The target is an iron chaperone from Enterococcus.

Target sequence: MDAYLHAQPLARQEILTKVRQLIRQGAPEAIEKISYGMPTFWQGENVVHFANFKHHLGFYPTPEAISHFANQLTDYKTSKGAVQFPYSQAIPYELIGDITRWKVAQMEKK

Starting binder sequence: SLVRAAYERFKDELGPAKSPAQERRDLEIVKTYLRKVNPNISPARLERLANRTMIRIMAGGQAPDGDDDDQ

Predicted structure:
Amino acid sequence: MDAYLHAQPLARQEILTKVRQLIRQGAPEAIEKISYGMPTFWQGENVVHFANFKHHLGFYPTPEAISHFANQLTDYKTSKGAVQFPYSQAIPYELIGDITRWKVAQMEKK
Amino acid sequence: SLVRAAYERFKDELGPAKSPAQERRDLEIVKTYLRKVNPNISPARLERLANRTMIRIMAGGQAPDGDDDDQ
Repeated sequence: MDAYLHAQPLARQEILTKVRQLIRQGAPEAIEKISYGMPTFWQGENVVHFANFKHHLGFYPTPEAISHFANQLTDYKTSKGAVQFPYSQAIPYELIGDITRWKVAQMEKK
Repeated sequence: SLVRAAYERFKDELGPAKSPAQERRDLEIVKTYLRKVNPNISPARLERLANRTMIRIMAGGQAPDGDDDDQ
């Protein structure tokens, strides 16, 4: 996790560190790892992934989360299991935290 | 592109891995395909394209911006 963040452009490191912290707060039992070259939070299975791309933050909270939060994601480019948060807009840290907490709650019910 | 071709080949067979061992096996499956299609691919590019293929599968076909598909 740390090596990934330190390899990113300096201008992106502050944003990515805050994203990591919000996800950690929402998934306090999760282990940090790298999967598919991406920062990943894992708690018996993958909770969420995120990654820095040239013009956006990629967030991969699984298809269930994208469907559940669809009304709050209408301003973003989404797909079945992914959402793109463009750096031309403010990063929605509270929403990232909310999605992460919801994912953990779903996983703990199963 | 190589990532698009790999995605189309494996989108119905591979998905989010349920274990670290499955993740490694799935990445090797994709790498084997990529080596066959492009025998001269560098190890670093192979790793990157295999990872991007799996990301695209998890994203239901959505590609990240600004990557090898444009180059």

All structures and changes in binding described here are computational predictions, and none has been checked by experiment.

What happens when leucine 27, in the binder's second helix, is changed to glutamate?

Prediction: The swap is predicted to be deleterious, so the starting design remains the baseline. Leu27 rests against the target's Tyr36, whereas Glu27 finds no lasting partner. The binder's Ala17 also loses its backbone hydrogen bond to Tyr36, although its Glu23 gains a hydrogen bond to target Asn46. A charged side chain probably makes a poor cover for the aromatic ring.

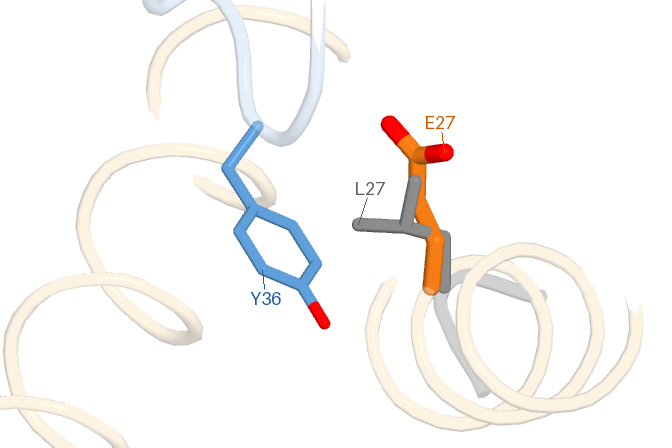
Leucine 27 to glutamate beside target Tyr36, with the old side chain in gray, the new one in orange and target residues in blue. Here and below, any dashes link polar atoms that lie close in one sampled model; the text follows the consensus of the predictions, so the two can differ.

How does the binder respond to changing glutamine 62, in the loop after its third helix, to glutamate?

Prediction: Predicted affinity decreases, and the baseline stands. Gln62 lies against the target's Ser79 and Gln84, but Glu62 keeps only Ser79. New contacts from the binder's Ala59 to target Tyr60 and Gly81 come with losses at target Ser35 and His55. Since glutamine and glutamate are nearly the same shape, the added charge is the likely problem.

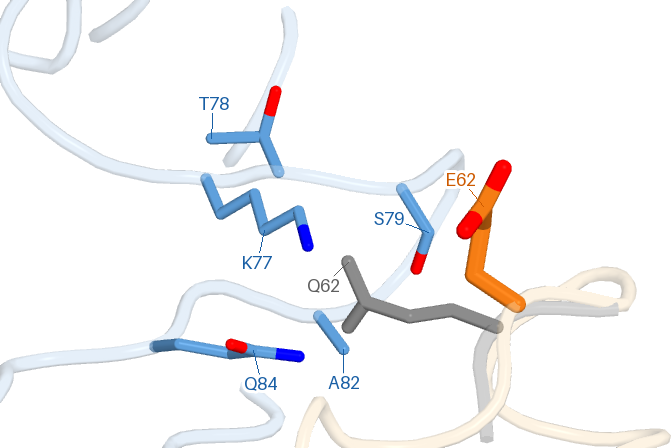
Glutamine 62 to glutamate, with target Lys77, Thr78, Ser79, Ala82 and Gln84.

What follows from changing alanine 17 to glycine, leucine 27 to valine, arginine 52 to alanine and glutamine 62 to leucine together?

Prediction: The combination is computed to be favorable, and all four swaps enter the baseline. Leu62 adds the target's Thr78 to the contacts with Ser79 and Gln84, and its neighbor Ala63 gains a backbone hydrogen bond to Gln84. The binder's Glu23 gains a hydrogen bond to target Asn46 while losing some packing on Ser35.

Gly17 and Val27 preserve their predecessors' contacts with target Tyr36, and position 52 has no steady partner before or after. Better nonpolar packing at 62 is a plausible explanation, but no swap can be credited individually.

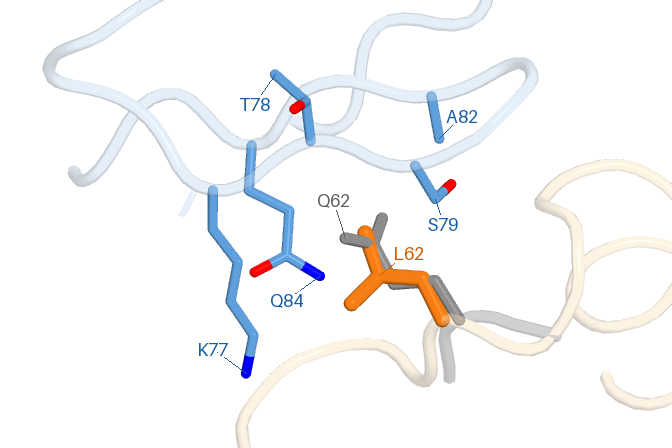
Glutamine 62 to leucine, with target Lys77, Thr78, Ser79, Ala82 and Gln84.

What is the effect of glutamate 23 to isoleucine, methionine 54 to tyrosine, isoleucine 55 to valine and alanine 63 to tyrosine?

Prediction: This variant is computed to be strongly unfavorable, with no reliable binding arrangement, and is dropped. In the baseline, Glu23 on the second helix forms a salt bridge with the target's Lys33 and hydrogen bonds with Ser35 and Asn46, none of which an isoleucine side chain can supply. Binder packing is also at stake, from Met54 onto target Tyr36 and from Ile55 onto target Met38 and Tyr60.

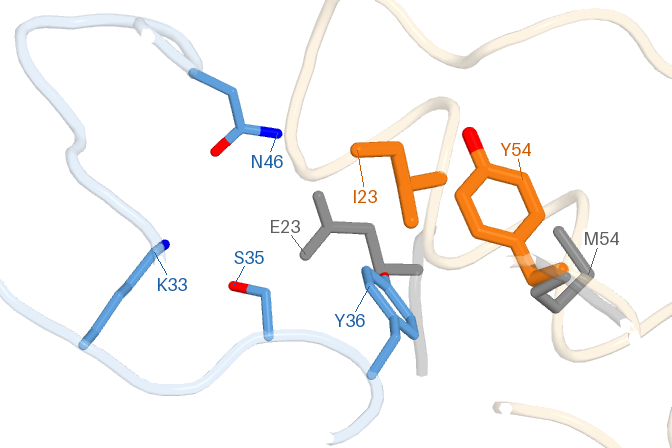
Glutamate 23 to isoleucine and methionine 54 to tyrosine, with target Lys33, Ser35, Tyr36 and Asn46.

What does changing methionine 58 to leucine do in the binder's third helix?

Prediction: Predicted affinity increases, and Leu58 joins the baseline. Met58 touches the target's Tyr36, His49 and Tyr60, while Leu58 touches only the latter two, so the gain does not come from added contacts. Leucine has fewer rotatable bonds and suits helices well, so it may settle against these rings at a lower cost in flexibility.

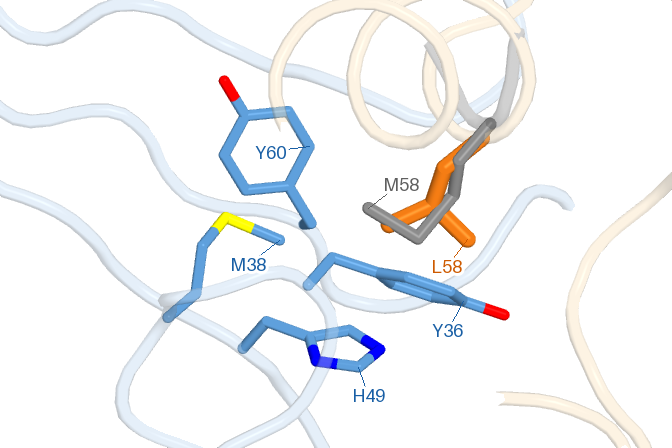
Methionine 58 to leucine, with target Tyr36, Met38, His49 and Tyr60.

How does a variant fare with glutamate 23 to leucine, valine 27 to threonine, isoleucine 55 to threonine and leucine 62 to lysine?

Prediction: It is predicted to be highly deleterious and is not kept. The complex is too uncertain for new contacts to be read. Leu23 cannot pair with the target's Lys33, and the threonines bring hydroxyl groups to nonpolar contacts with target Tyr36, Met38 and Tyr60. Lys62 puts a positive charge where Leu62, in the current baseline, also reaches target Lys77. Any of these could contribute.

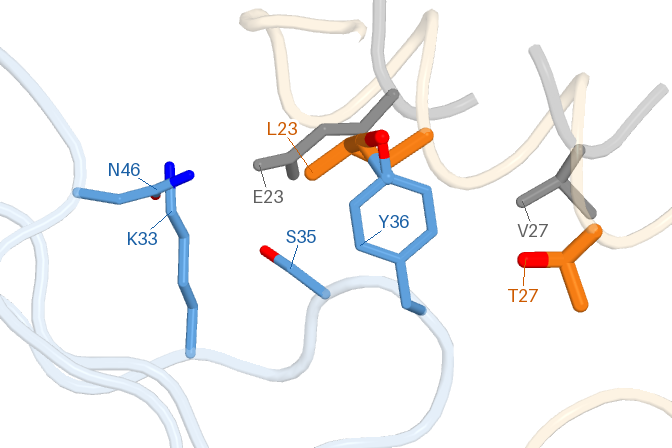
Glutamate 23 to leucine and valine 27 to threonine, with target Lys33, Ser35, Tyr36 and Asn46.

What if the only swap is valine 27 to alanine?

Prediction: The swap is computed to be unfavorable, so Val27 stays. Valine leans on the target's Tyr36, but alanine's lone methyl group makes no steady contact. Together with the glutamate result, this suggests that position 27 needs both nonpolar character and enough reach.

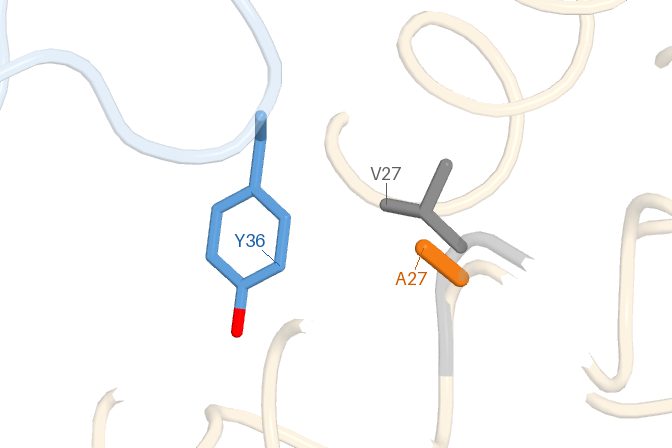
Valine 27 to alanine beside target Tyr36.

What comes of combining glutamate 23 to glutamine, asparagine 51 to tyrosine, leucine 58 to tyrosine and leucine 62 to phenylalanine?

Prediction: Predicted affinity decreases sharply, no dependable complex emerges, and the baseline is retained. Gln23 can form hydrogen bonds but lacks the charge for a salt bridge with the target's Lys33. The three new rings may also crowd places where smaller side chains meet the target: 51 at Tyr36, 58 at His49 and Tyr60, and 62 at Ser79 and Gln84.

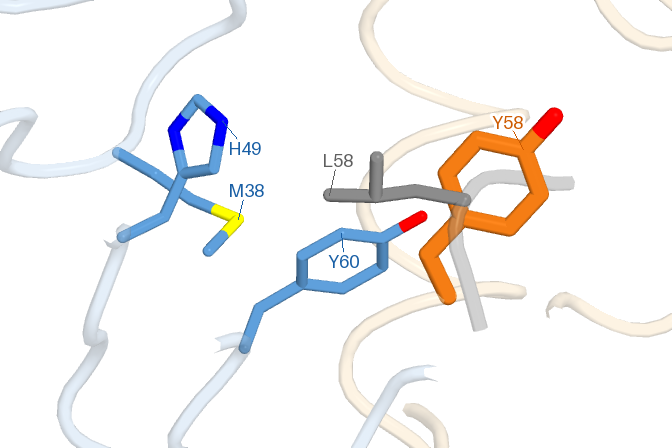
Leucine 58 to tyrosine, with target Met38, His49 and Tyr60.

How does leucine 62 to aspartate compare with the baseline?

Prediction: It is predicted to be deleterious, and Leu62 is kept. Leucine spans the target's Lys77, Thr78, Ser79 and Gln84, while aspartate holds only Ser79. The binder's Ala59 gains a backbone hydrogen bond to target Lys80, but the following loop loses contacts: Ala63 with target Gln84, Pro64 with Phe53 and Asp65 with His55. Leu62 may therefore help to position its neighbors.

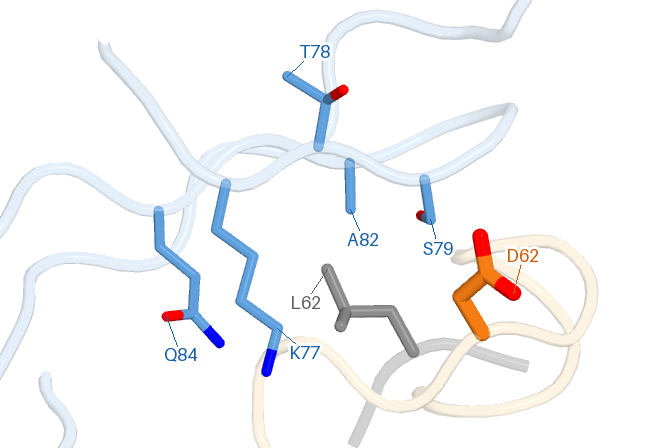
Leucine 62 to aspartate, with target Lys77, Thr78, Ser79, Ala82 and Gln84.

Farther along that loop, what is the result of aspartate 65 to glycine?

Prediction: The swap is predicted to be neutral, leaving the baseline as it is. Asp65 hydrogen bonds to the backbone of the target's Lys54 and His55 and to His56, and lies against both histidines. Gly65 merely grazes target Phe53, while the binder's Pro64 gains a backbone hydrogen bond to His56. That bond may compensate, or the aspartate's bonds may be worth little in a loop where water competes for them.

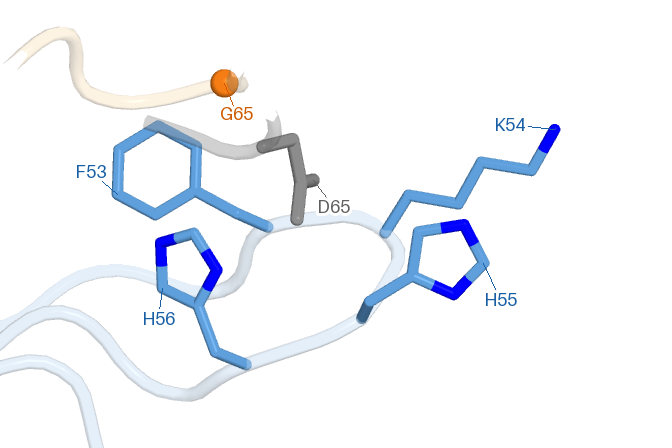
Aspartate 65 to glycine, with target Phe53, Lys54, His55 and His56.

What happens with proline 20 to leucine, glutamate 23 to lysine, leucine 58 to arginine and proline 64 to alanine?

Prediction: The set is computed to be very unfavorable and is discarded, with the binder's placement left uncertain. Lys23 reverses the charge facing the target's Lys33, and Arg58 brings a charge to the rings of target His49 and Tyr60. Replacing the prolines may also loosen the backbone where Pro20 skims target Lys33 and Trp42 and Pro64 meets target Phe53. These effects cannot be separated.

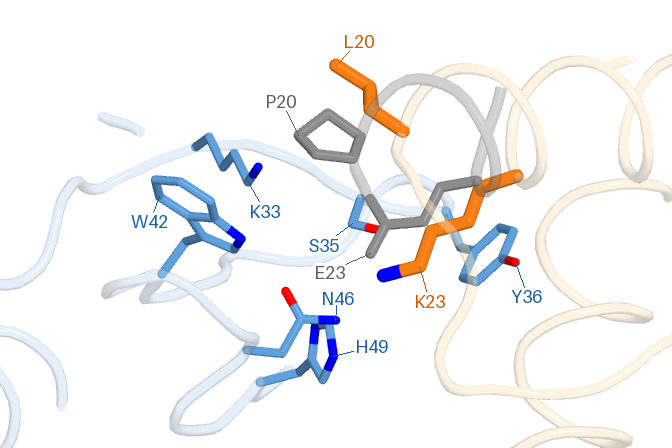
Glutamate 23 to lysine and proline 20 to leucine, with target Lys33, Ser35, Tyr36, Trp42, Asn46 and His49.

What does aspartate 65 to asparagine do?

Prediction: Predicted affinity is essentially unchanged, and Asp65 stays. Asn65 gives up the aspartate's hydrogen bonds and only brushes the target's Phe53 and Lys54. This time no compensating bond appears, which supports the idea that the contacts of Asp65 contribute little.

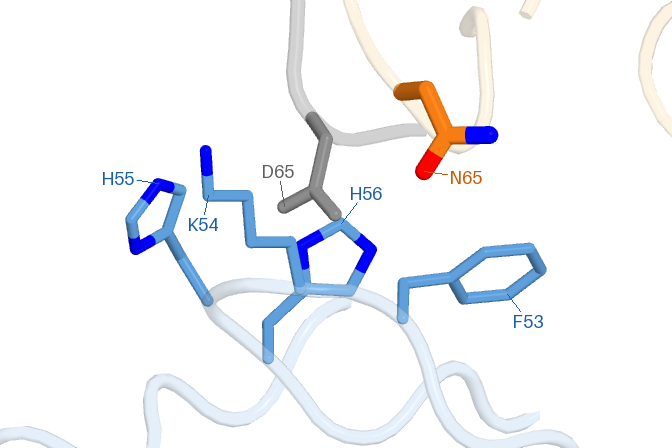
Aspartate 65 to asparagine, with target Phe53, Lys54, His55 and His56.

What is the outcome of proline 16 to tyrosine, glutamate 23 to threonine, asparagine 51 to serine and leucine 62 to histidine?

Prediction: A large decrease in affinity is predicted, without a trustworthy model of the complex, so the baseline holds. Thr23 is short and uncharged, a poor substitute opposite the target's Lys33, and His62 exchanges nonpolar packing for a polar ring. Positions 16 and 51 both border target Tyr36. Every variant so far without a reliable complex lacks Glu23, which is suggestive, though each carries other swaps.

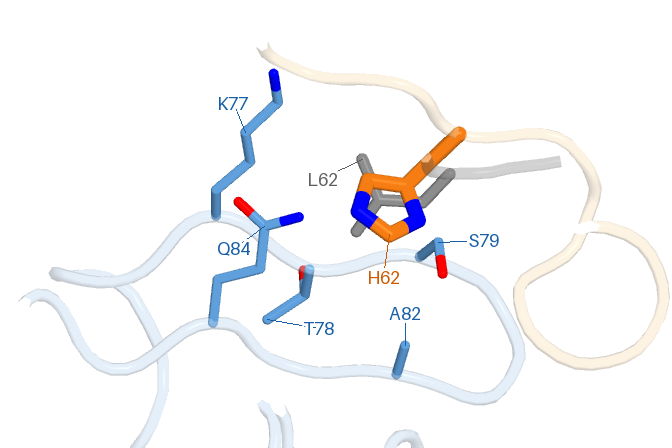
Leucine 62 to histidine, with the variant overlaid on the baseline's pose and target Lys77, Thr78, Ser79, Ala82 and Gln84 drawn.

How do glycine 17 to alanine, valine 27 to lysine, leucine 58 to methionine and leucine 62 to glutamate act together?

Prediction: They are predicted to be strongly deleterious, and none is adopted. Ala17 keeps the backbone hydrogen bond to the target's Tyr36 and Met58 regains contact with that ring, but Lys27 loses it. Glu62 forms a salt bridge with target Lys77 while giving up Thr78, Ser79 and Gln84. The binder's Glu23, though unchanged, loses its links to target Lys33 and Asn46. The new salt bridge apparently cannot offset the combined losses.

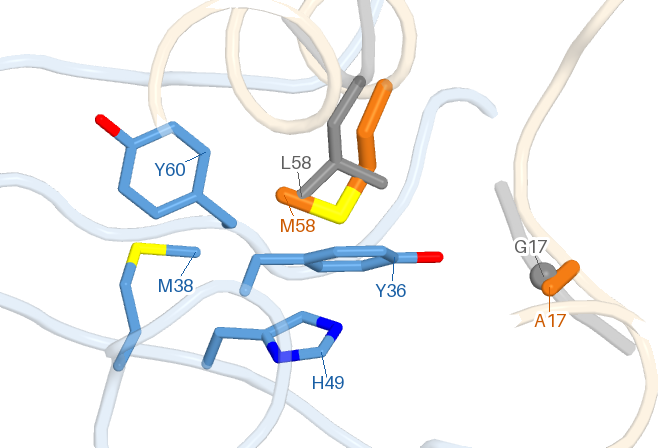
Leucine 58 to methionine and glycine 17 to alanine, with target Tyr36, Met38, His49 and Tyr60.

What about proline 16 to isoleucine, glycine 17 to isoleucine, proline 20 to tryptophan and asparagine 51 to serine?

Prediction: The variant is computed to be markedly unfavorable and is set aside. Trp20 packs against the target's Lys33 and Trp42, which proline hardly reaches, and Ser51 still meets target Tyr36. Ile16 loses a faint contact with Tyr36, and Ile17 touches it but lacks glycine's backbone hydrogen bond. The contacts do not readily explain so large a drop; replacing two prolines and a glycine may disturb the turn into the second helix.

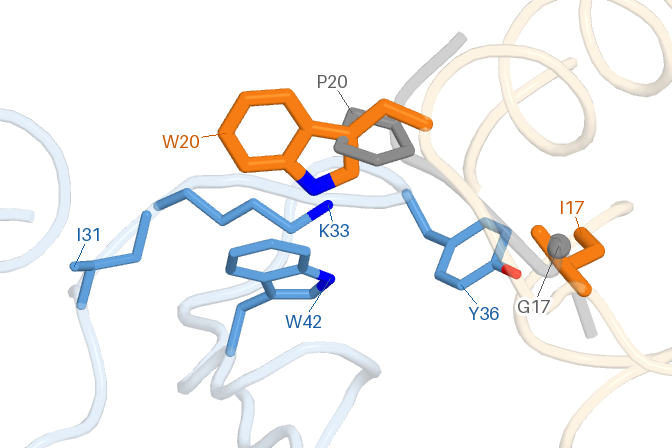
Proline 20 to tryptophan and glycine 17 to isoleucine, with target Ile31, Lys33, Tyr36 and Trp42.

What does methionine 54 to tyrosine do on its own?

Prediction: Predicted affinity decreases, so Met54 remains. Both side chains rest on the target's Tyr36, but their neighbors on the third helix rearrange. The binder's Leu58 and Ala59 lose target Tyr60, while Leu58 picks up Tyr36 and Ile55 picks up target Phe53. The rigid ring seems to nudge the helix into a less suitable position.

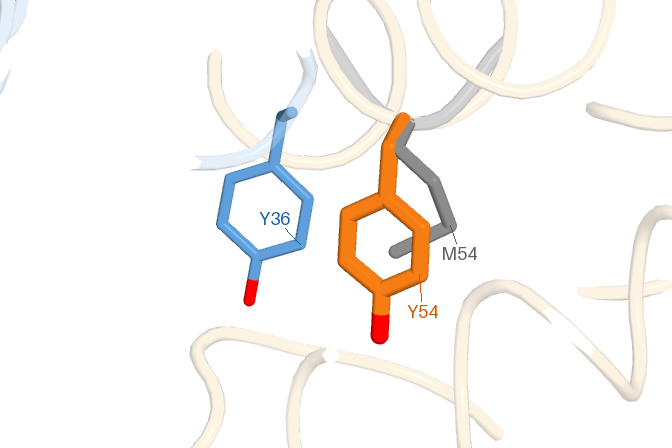
Methionine 54 to tyrosine beside target Tyr36.

What results from asparagine 51 to glycine, leucine 58 to isoleucine, leucine 62 to valine and aspartate 65 to serine?

Prediction: The combination is predicted to be severely deleterious, and the baseline is unchanged. Gly51 scarcely reaches the target's Tyr36, Ile58 trades target His49 and Tyr60 for Tyr36, and Val62 and Ser65 have no steady partners. Since position 65 tolerates both single swaps, the other three are likelier causes. Glycine and isoleucine also support a helix less well than the residues they replace.

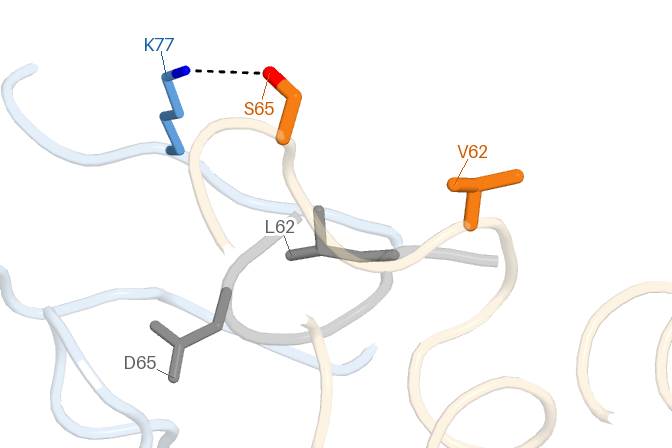
Aspartate 65 to serine and leucine 62 to valine near target Lys77, with the baseline binder overlaid on the variant's pose.

How does the binder fare with leucine 62 to tyrosine?

Prediction: The swap is computed to be unfavorable and is not kept. Tyr62 holds none of leucine's contacts with the target's Lys77, Thr78, Ser79 and Gln84. As with aspartate, the binder's loop loses contacts at target Gln84, Phe53 and His55, while its Ala59 bonds to the backbone of target Lys80. The site appears to depend on shape as well as nonpolar surface.

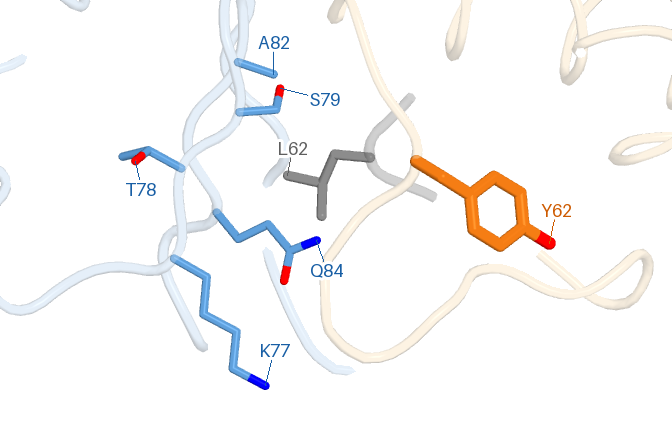
Leucine 62 to tyrosine, with target Lys77, Thr78, Ser79, Ala82 and Gln84.

The best design overall carries alanine 17 to glycine, leucine 27 to valine, arginine 52 to alanine, methionine 58 to leucine and glutamine 62 to leucine. Its interface is modelled with confidence, and its predicted affinity is far higher than that of the starting design.

Final binder sequence: SLVRAAYERFKDELGPGKSPAQERRDVEIVKTYLRKVNPNISPARLERLANATMIRILAGGLAPDGDDDDQ

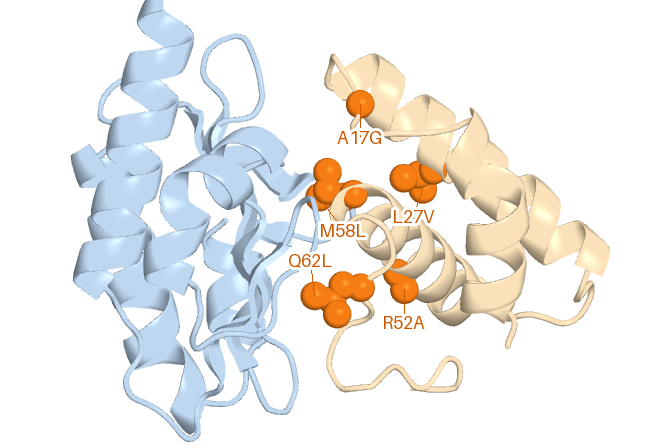
The final complex, with the target in pale blue, the binder in pale orange and side chains that differ from the start as orange spheres.

The predictions favor a binder that surrounds the target's Tyr36 with a backbone hydrogen bond from position 17, a nonpolar side chain larger than alanine at 27, and packing from Asn51 and Met54. They favor Ile55 against target Met38 and Tyr60, leucine over methionine at 58 against target His49 and Tyr60, and leucine at 62 along target Lys77, Thr78, Ser79 and Gln84. Glutamate at 23, facing target Lys33, Ser35 and Asn46, looks worth keeping, although it is never swapped alone. Position 65 is tolerant despite its hydrogen bonds.

The predictions disfavor charge or alanine at 27, acidic side chains at 62, and tyrosine at 54 or 62. On this target, they point to well-fitted nonpolar side chains of moderate size, alongside an acidic partner for its Lys33.